Minibinder edits against a Bacteroidota HTH LytTR-type domain-containing protein

The surface covered by the binder on this HTH LytTR-type domain-containing protein from Bacteroidota spans short helices, strands and their connecting loops, mixing hydrophobic and charged side chains. All structures and binding outcomes here were predicted by computer, and none was measured.

Target sequence: MVIDFSKQIGKKLAIVEKRKTRLIDIETITYLECDGYITTIYLINHEKIDVSKLLKQFENELTEYGFIRANHKSIVNPRFITGILATNCGKIIQINNSEIKVSRRKAFLFKIYTRN

Starting binder, 63 residues: QRKEEIMKFKSQDEVIQYFLYNLEEAYEELEKSGKKNSEKAKREVKKVYQSFRRYLKRKRRQQ

In silico complex, binder last:
Amino acid sequence: MVIDFSKQIGKKLAIVEKRKTRLIDIETITYLECDGYITTIYLINHEKIDVSKLLKQFENELTEYGFIRANHKSIVNPRFITGILATNCGKIIQINNSEIKVSRRKAFLFKIYTRN
Amino acid sequence: QRKEEIMKFKSQDEVIQYFLYNLEEAYEELEKSGKKNSEKAKREVKKVYQSFRRYLKRKRRQQ
Repeated sequence: MVIDFSKQIGKKLAIVEKRKTRLIDIETITYLECDGYITTIYLINHEKIDVSKLLKQFENELTEYGFIRANHKSIVNPRFITGILATNCGKIIQINNSEIKVSRRKAFLFKIYTRN
Repeated sequence: QRKEEIMKFKSQDEVIQYFLYNLEEAYEELEKSGKKNSEKAKREVKKVYQSFRRYLKRKRRQQ
């Protein structure tokens, strides 16, 4: 079965929040960011959910849905990217009113092209 | 004068097209480099590219 991003996707991610299992619609996830062993999932409605689960484990589960690891601490859903900036300190992803720096190793995925 | 190095996207379709183009370019650059440690990067790029291709094919069938 092929993943379909253009319809209501019934795909859900199961997480444990405060000892309860919660199902999250993958299409609503904008980006994830870790701090140590806690990963925060940011949703389109600006809700954030803290999960005691490594970012790498989320990466393994979400890559098939097109999520991209942007740096050591962040995974982004490209569907919600609104812009990419080149700055003196590197590239920055604009996503859901937030900004995420792109690591040097990942910069090749976020090239900026002029439009004429 | 120097052009602005800012990309803005008006829709999800624009973002997906941008990534399809950029991933193809990235794959070609990795292949030209000939570096031994680029094989994992090439596989990652190919997986993401294929995911975006499937998304676009599904969207066209539903138009």

Each variant was compared with the parent sequence, the best design up to that point. Edits always refer to the binder. The starting binder could not be placed reliably on the target, so it had no dependable contacts.

K8R+R54K+Q62Y left predicted affinity about level. The first two edits exchanged one positive side chain for another, in the binder's strand and second helix, and the third added a ring near the C-terminus. The binding position remained uncertain.

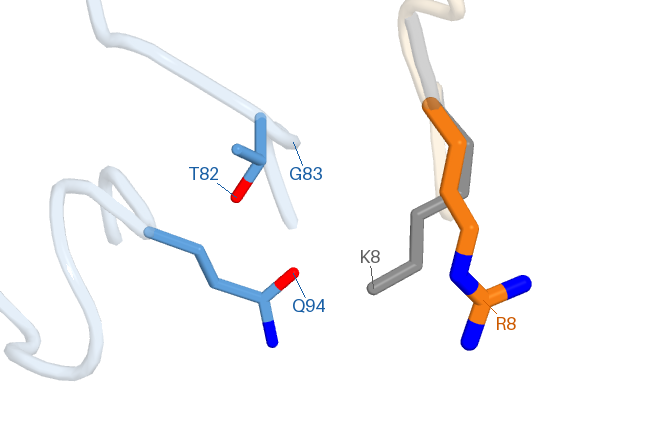
K8R near target T82, G83 and Q94, with the old side chain gray, the new one orange and target residues blue. Only one of the repeated predictions is pictured each time, with dashes for its possible hydrogen bonds; only those that persist from model to model count as bonds in the text.

R58D made no appreciable difference in silico. It reversed a charge on the second helix, but neither version had a settled place on the target.

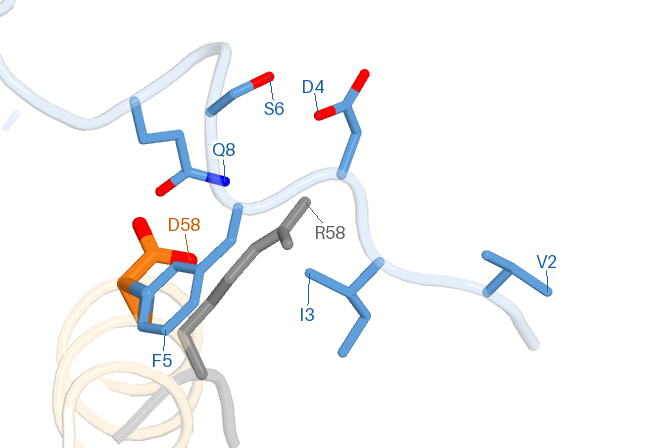
R58D near target V2, I3, D4, F5, S6 and Q8.

K8R alone was predicted to bind about as well as the parent sequence. Arginine kept the charge and offered more hydrogen-bond donors, yet no reliable interface emerged.

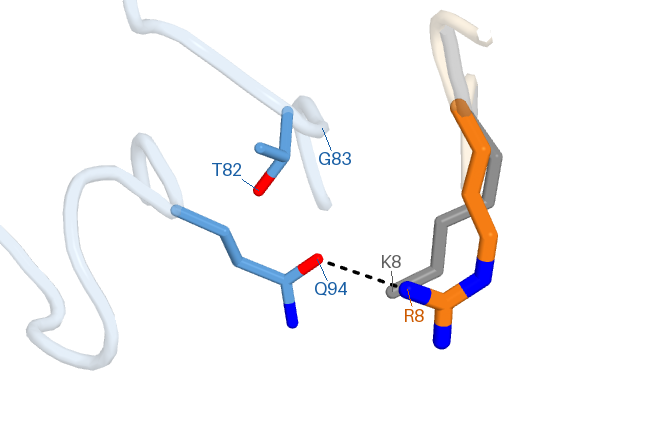
K8R beside target T82, G83 and Q94.

K3L+Y18R was predicted to bind worse. It removed a charge from the N-terminal loop and replaced a ring on the first helix with a positive side chain. No trustworthy contacts were available to explain the decline.

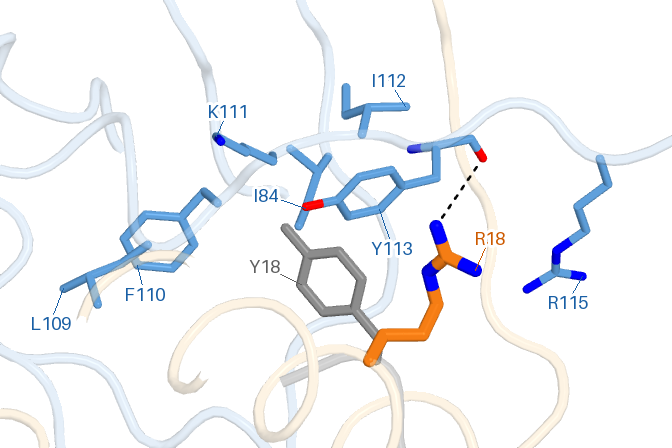
Y18R near target I84, L109 to Y113 and R115.

K8L performed on a par with the parent sequence in silico. The leucine grazed target T82, G83 and Q94, apparently too lightly for a hydrophobic side chain to pay off.

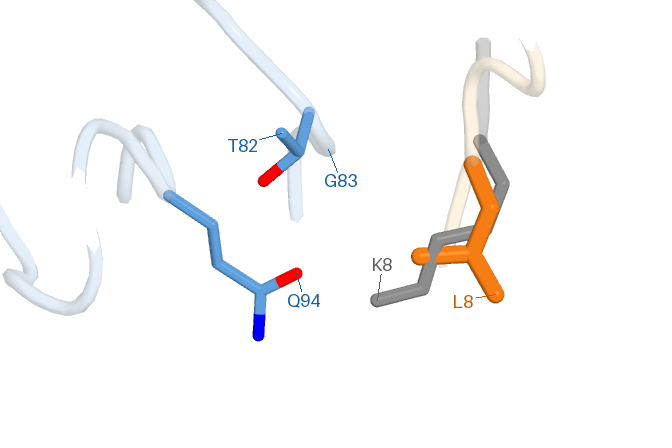
K8L beside target T82, G83 and Q94.

With R54N, predicted affinity held steady. A long, charged side chain on the second helix became short and neutral, and the binder's placement stayed unresolved.

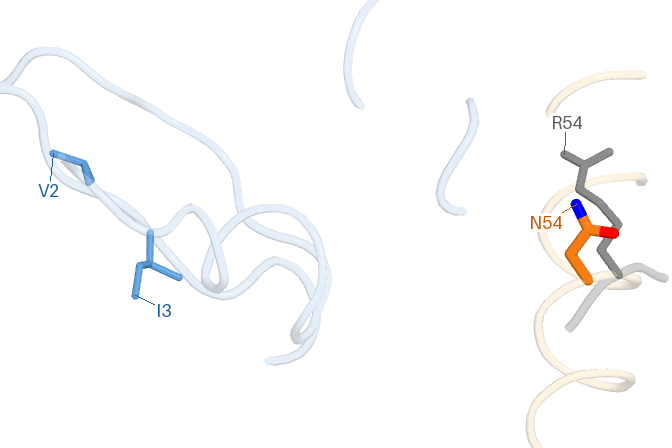
R54N near target V2 and I3.

Y18E+R58K underperformed in silico, again without a dependable complex. R58K conserved the charge, so replacing the ring at 18 with an acid was the likelier cause, though neither edit was tested alone.

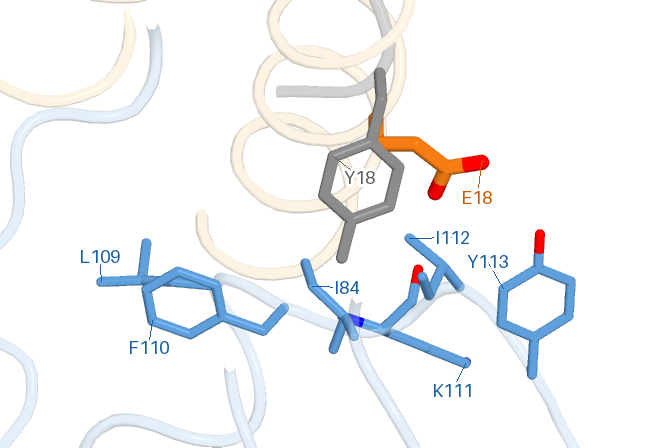
Y18E near target I84 and L109 to Y113.

Predicted affinity fell with F19R+N22F. The first helix lost a hydrophobic ring at 19, while a bulky ring displaced a small polar amide at 22. Without a credible binding position, contacts could not explain the drop.

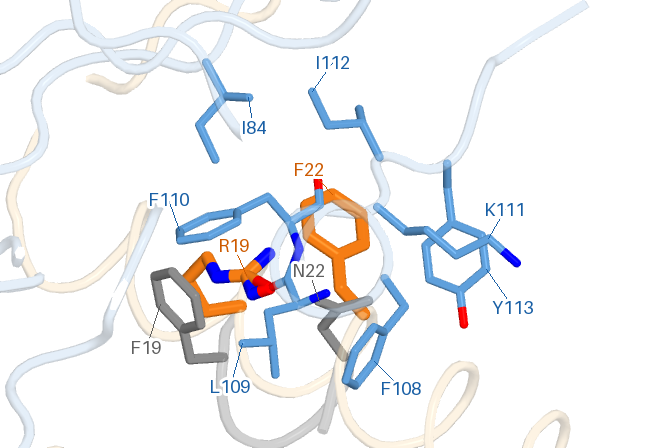
F19R and N22F near target I84 and F108 to Y113.

K8N left predicted binding essentially unchanged. The short, neutral amide did no more than lysine to settle the strand against the target.

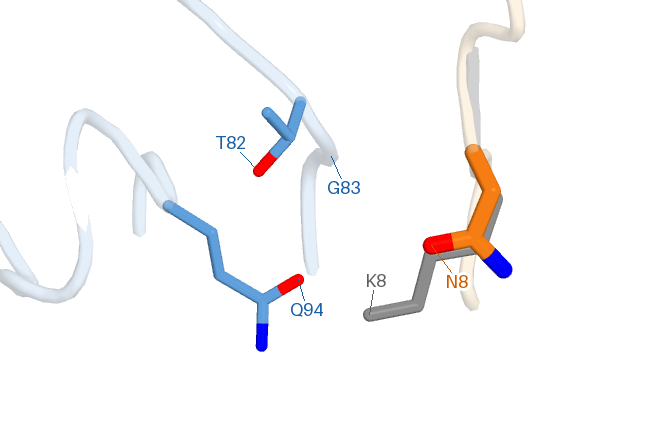
K8N beside target T82, G83 and Q94.

N22F+Q62Y was predicted to bind worse, and its placement was also uncertain. Q62Y had appeared in a neutral variant and N22F in an unfavorable one, which cast suspicion on the ring at 22.

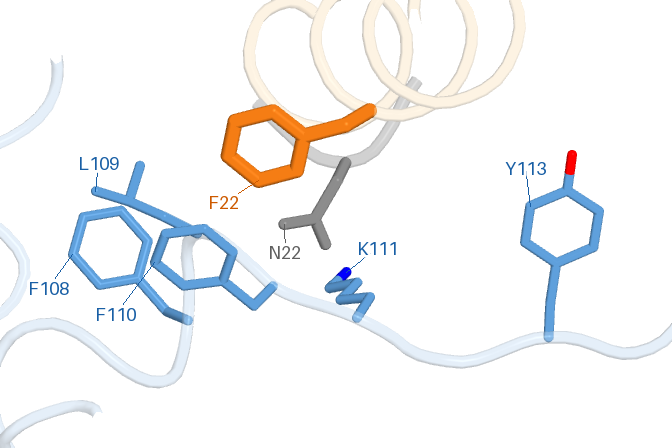
N22F near target F108 to K111 and Y113.

Y18R+F52Y lowered predicted affinity. It put a charge at 18 and added a hydroxyl to a ring on the second helix. There were no firm contacts to interpret, but both variants containing Y18R had now lost ground.

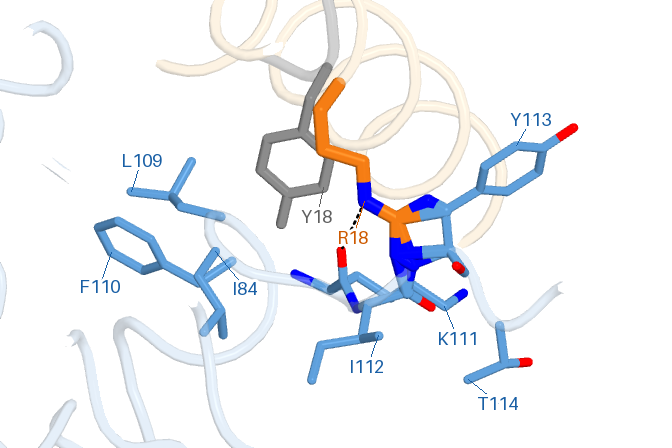
Y18R near target I84 and L109 to T114.

K8Y roughly matched the parent sequence in silico. Like leucine, tyrosine only brushed target T82, G83 and Q94, suggesting that this spot had little to offer a larger side chain.

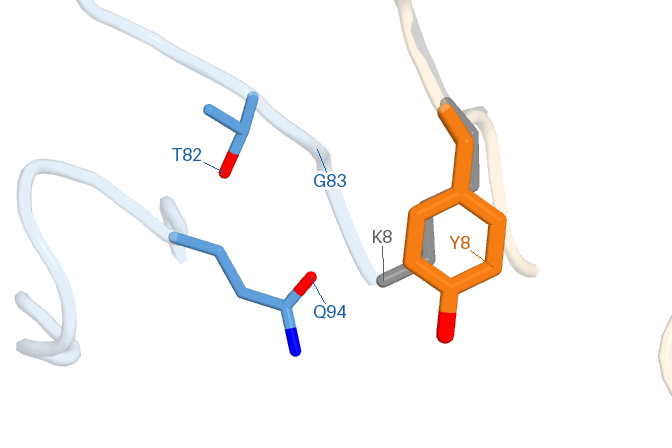
K8Y beside target T82, G83 and Q94.

Y18Q+E29H+R58Y underperformed in silico and gave no reliable complex. Charges were removed at 29 and 58, so the cause was ambiguous, although the pattern again suggested that position 18 tolerated a charged or amide side chain poorly. The starting binder remained the parent sequence.

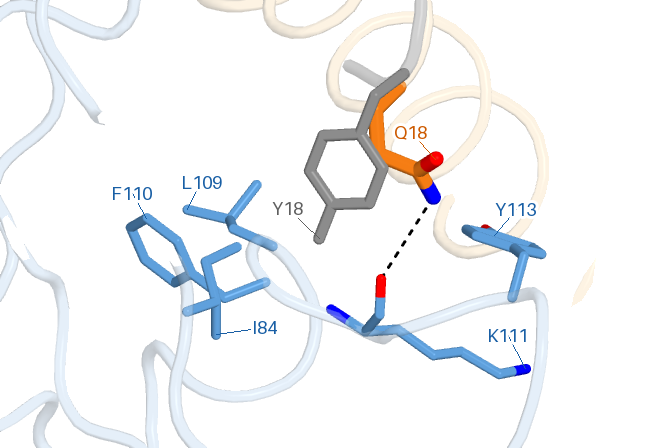
Y18Q near target I84, L109 to K111 and Y113.

K3E+A41Y+Y55F was predicted to bind far better and became the parent sequence. The previously unplaced binder now had a defined interface. On its second helix, Y41 rested against target F108, plausibly supplying aromatic contact beyond the reach of alanine. F55 lay against target E64, Y65, G66 and R79, where shedding a hydroxyl may have eased close packing. Binder E3 made only glancing contact with target A86 and N88. The helix edits looked the likelier contributors, but no variant separated the three.

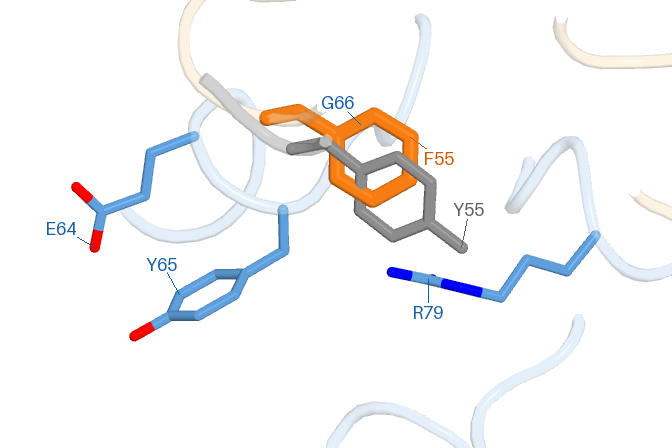
Y55F near target E64, Y65, G66 and R79, with the old binder laid onto the new pose.

E4Q+E5F+Q62F left predicted affinity about where it was, and was not kept. Binder Q4 settled against target L85 and T87, which the glutamate had only skimmed. Binder F5 retained the backbone hydrogen bond to target A86 and lay against target I112 and T114. Position 62 lost its faint contact with target K11. The extra packing brought no net benefit, for reasons the contacts did not reveal.

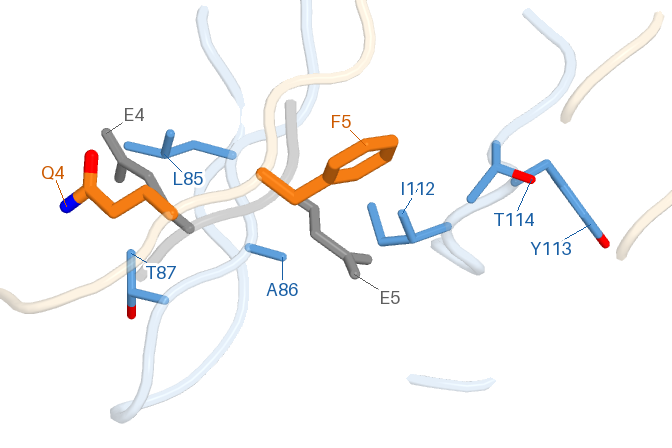
E4Q and E5F near target L85 to T87 and I112 to T114.

F19I outperformed the parent sequence in silico and was carried forward. The phenylalanine, on the first helix, had contacted target I68, P78, I81, L109 and F110. Isoleucine retained only I68 and F110, while binder V15 gained contact with target I81. A smaller side chain that was still hydrophobic may have let the helix seat more comfortably on this nonpolar patch.

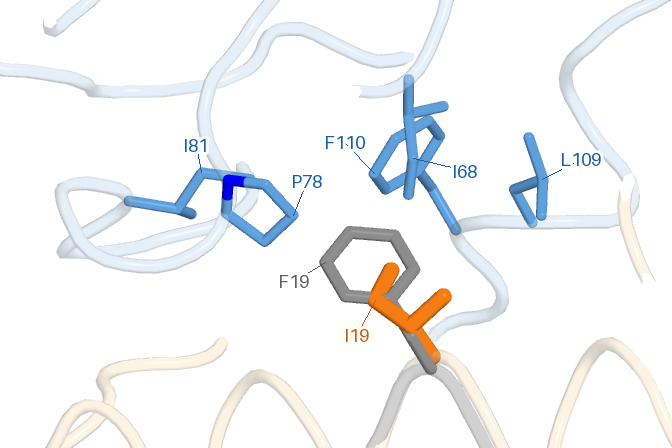
F19I beside target I68, P78, I81, L109 and F110.

Predicted affinity rose with E5G+Y18F, and both edits were kept. Binder G5 gave up side-chain contact with target I112 but preserved the backbone hydrogen bond to target A86. Binder F18 still lay against target I84, F110 and K111, while losing the tyrosine's contact with target Y113 and its hydrogen bonds to the backbone of F110 and K111. Nearby, binder N22 gained a hydrogen bond to the target K111 backbone, and binder I19 traded target F110 for P78. The ring thus seemed more important than its hydroxyl, consistent with the earlier losses at 18, although the gain could not be assigned to either edit alone.

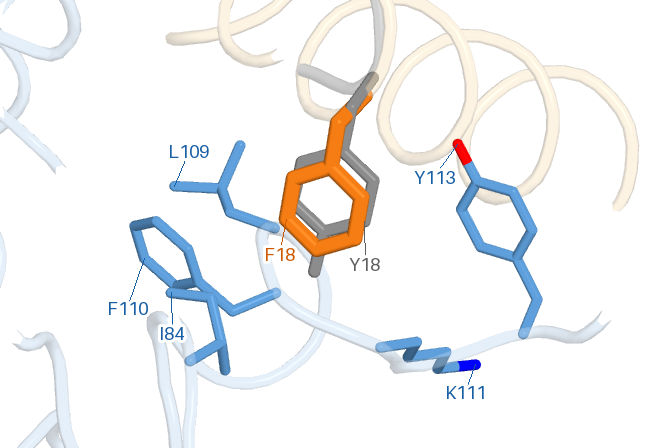
Y18F beside target I84, L109 to K111 and Y113.

The best design overall carried K3E+E5G+Y18F+F19I+A41Y+Y55F. It was predicted to bind far better than the starting binder, with a confidently modelled interface.

Final binder: QREEGIMKFKSQDEVIQFILYNLEEAYEELEKSGKKNSEKYKREVKKVYQSFRRFLKRKRRQQ

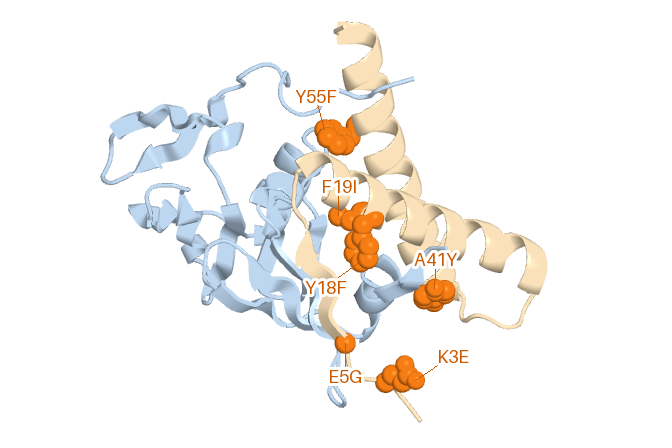
The whole final complex, with the target pale blue, the binder pale orange and side chains that differ from the start as orange spheres.

For this target, the predictions favor a binder that pairs a strand with the target's own and lays two helices over the adjoining hydrophobic surface. Binder G5, M7 and F9 made backbone hydrogen bonds to target A86, I84 and T82, respectively, with F9 also covering target I81 to I84. Position 5 needed no side chain for its part. Binder K8 hydrogen-bonded to target Q94, though substitutions there had made little difference in the starting binder.

On the first helix, the predictions favor phenylalanine at 18 against target I84, F110 and K111, and a compact hydrophobic residue such as isoleucine at 19 against target I68 and P78. Position 22 appears to suit a small polar side chain, since asparagine bonded to the backbone of target L109 and K111. On the second helix, they favor an aromatic at 41 on target F108, alongside binder V45 and V48, and phenylalanines at 52 and 55 around target G66. Binder E44 and R58 added salt bridges to target K106 and E64, respectively.

The predictions argue against charged or amide side chains at 18, arginine at 19 and a bulky ring at 22, though each was tried only alongside other edits. The final model also left positive charges close together, with binder R2 near target K91, binder K40 near target R105, and binder K47 near target K56 and K106. Relieving those might improve predicted binding, but no variant tested it.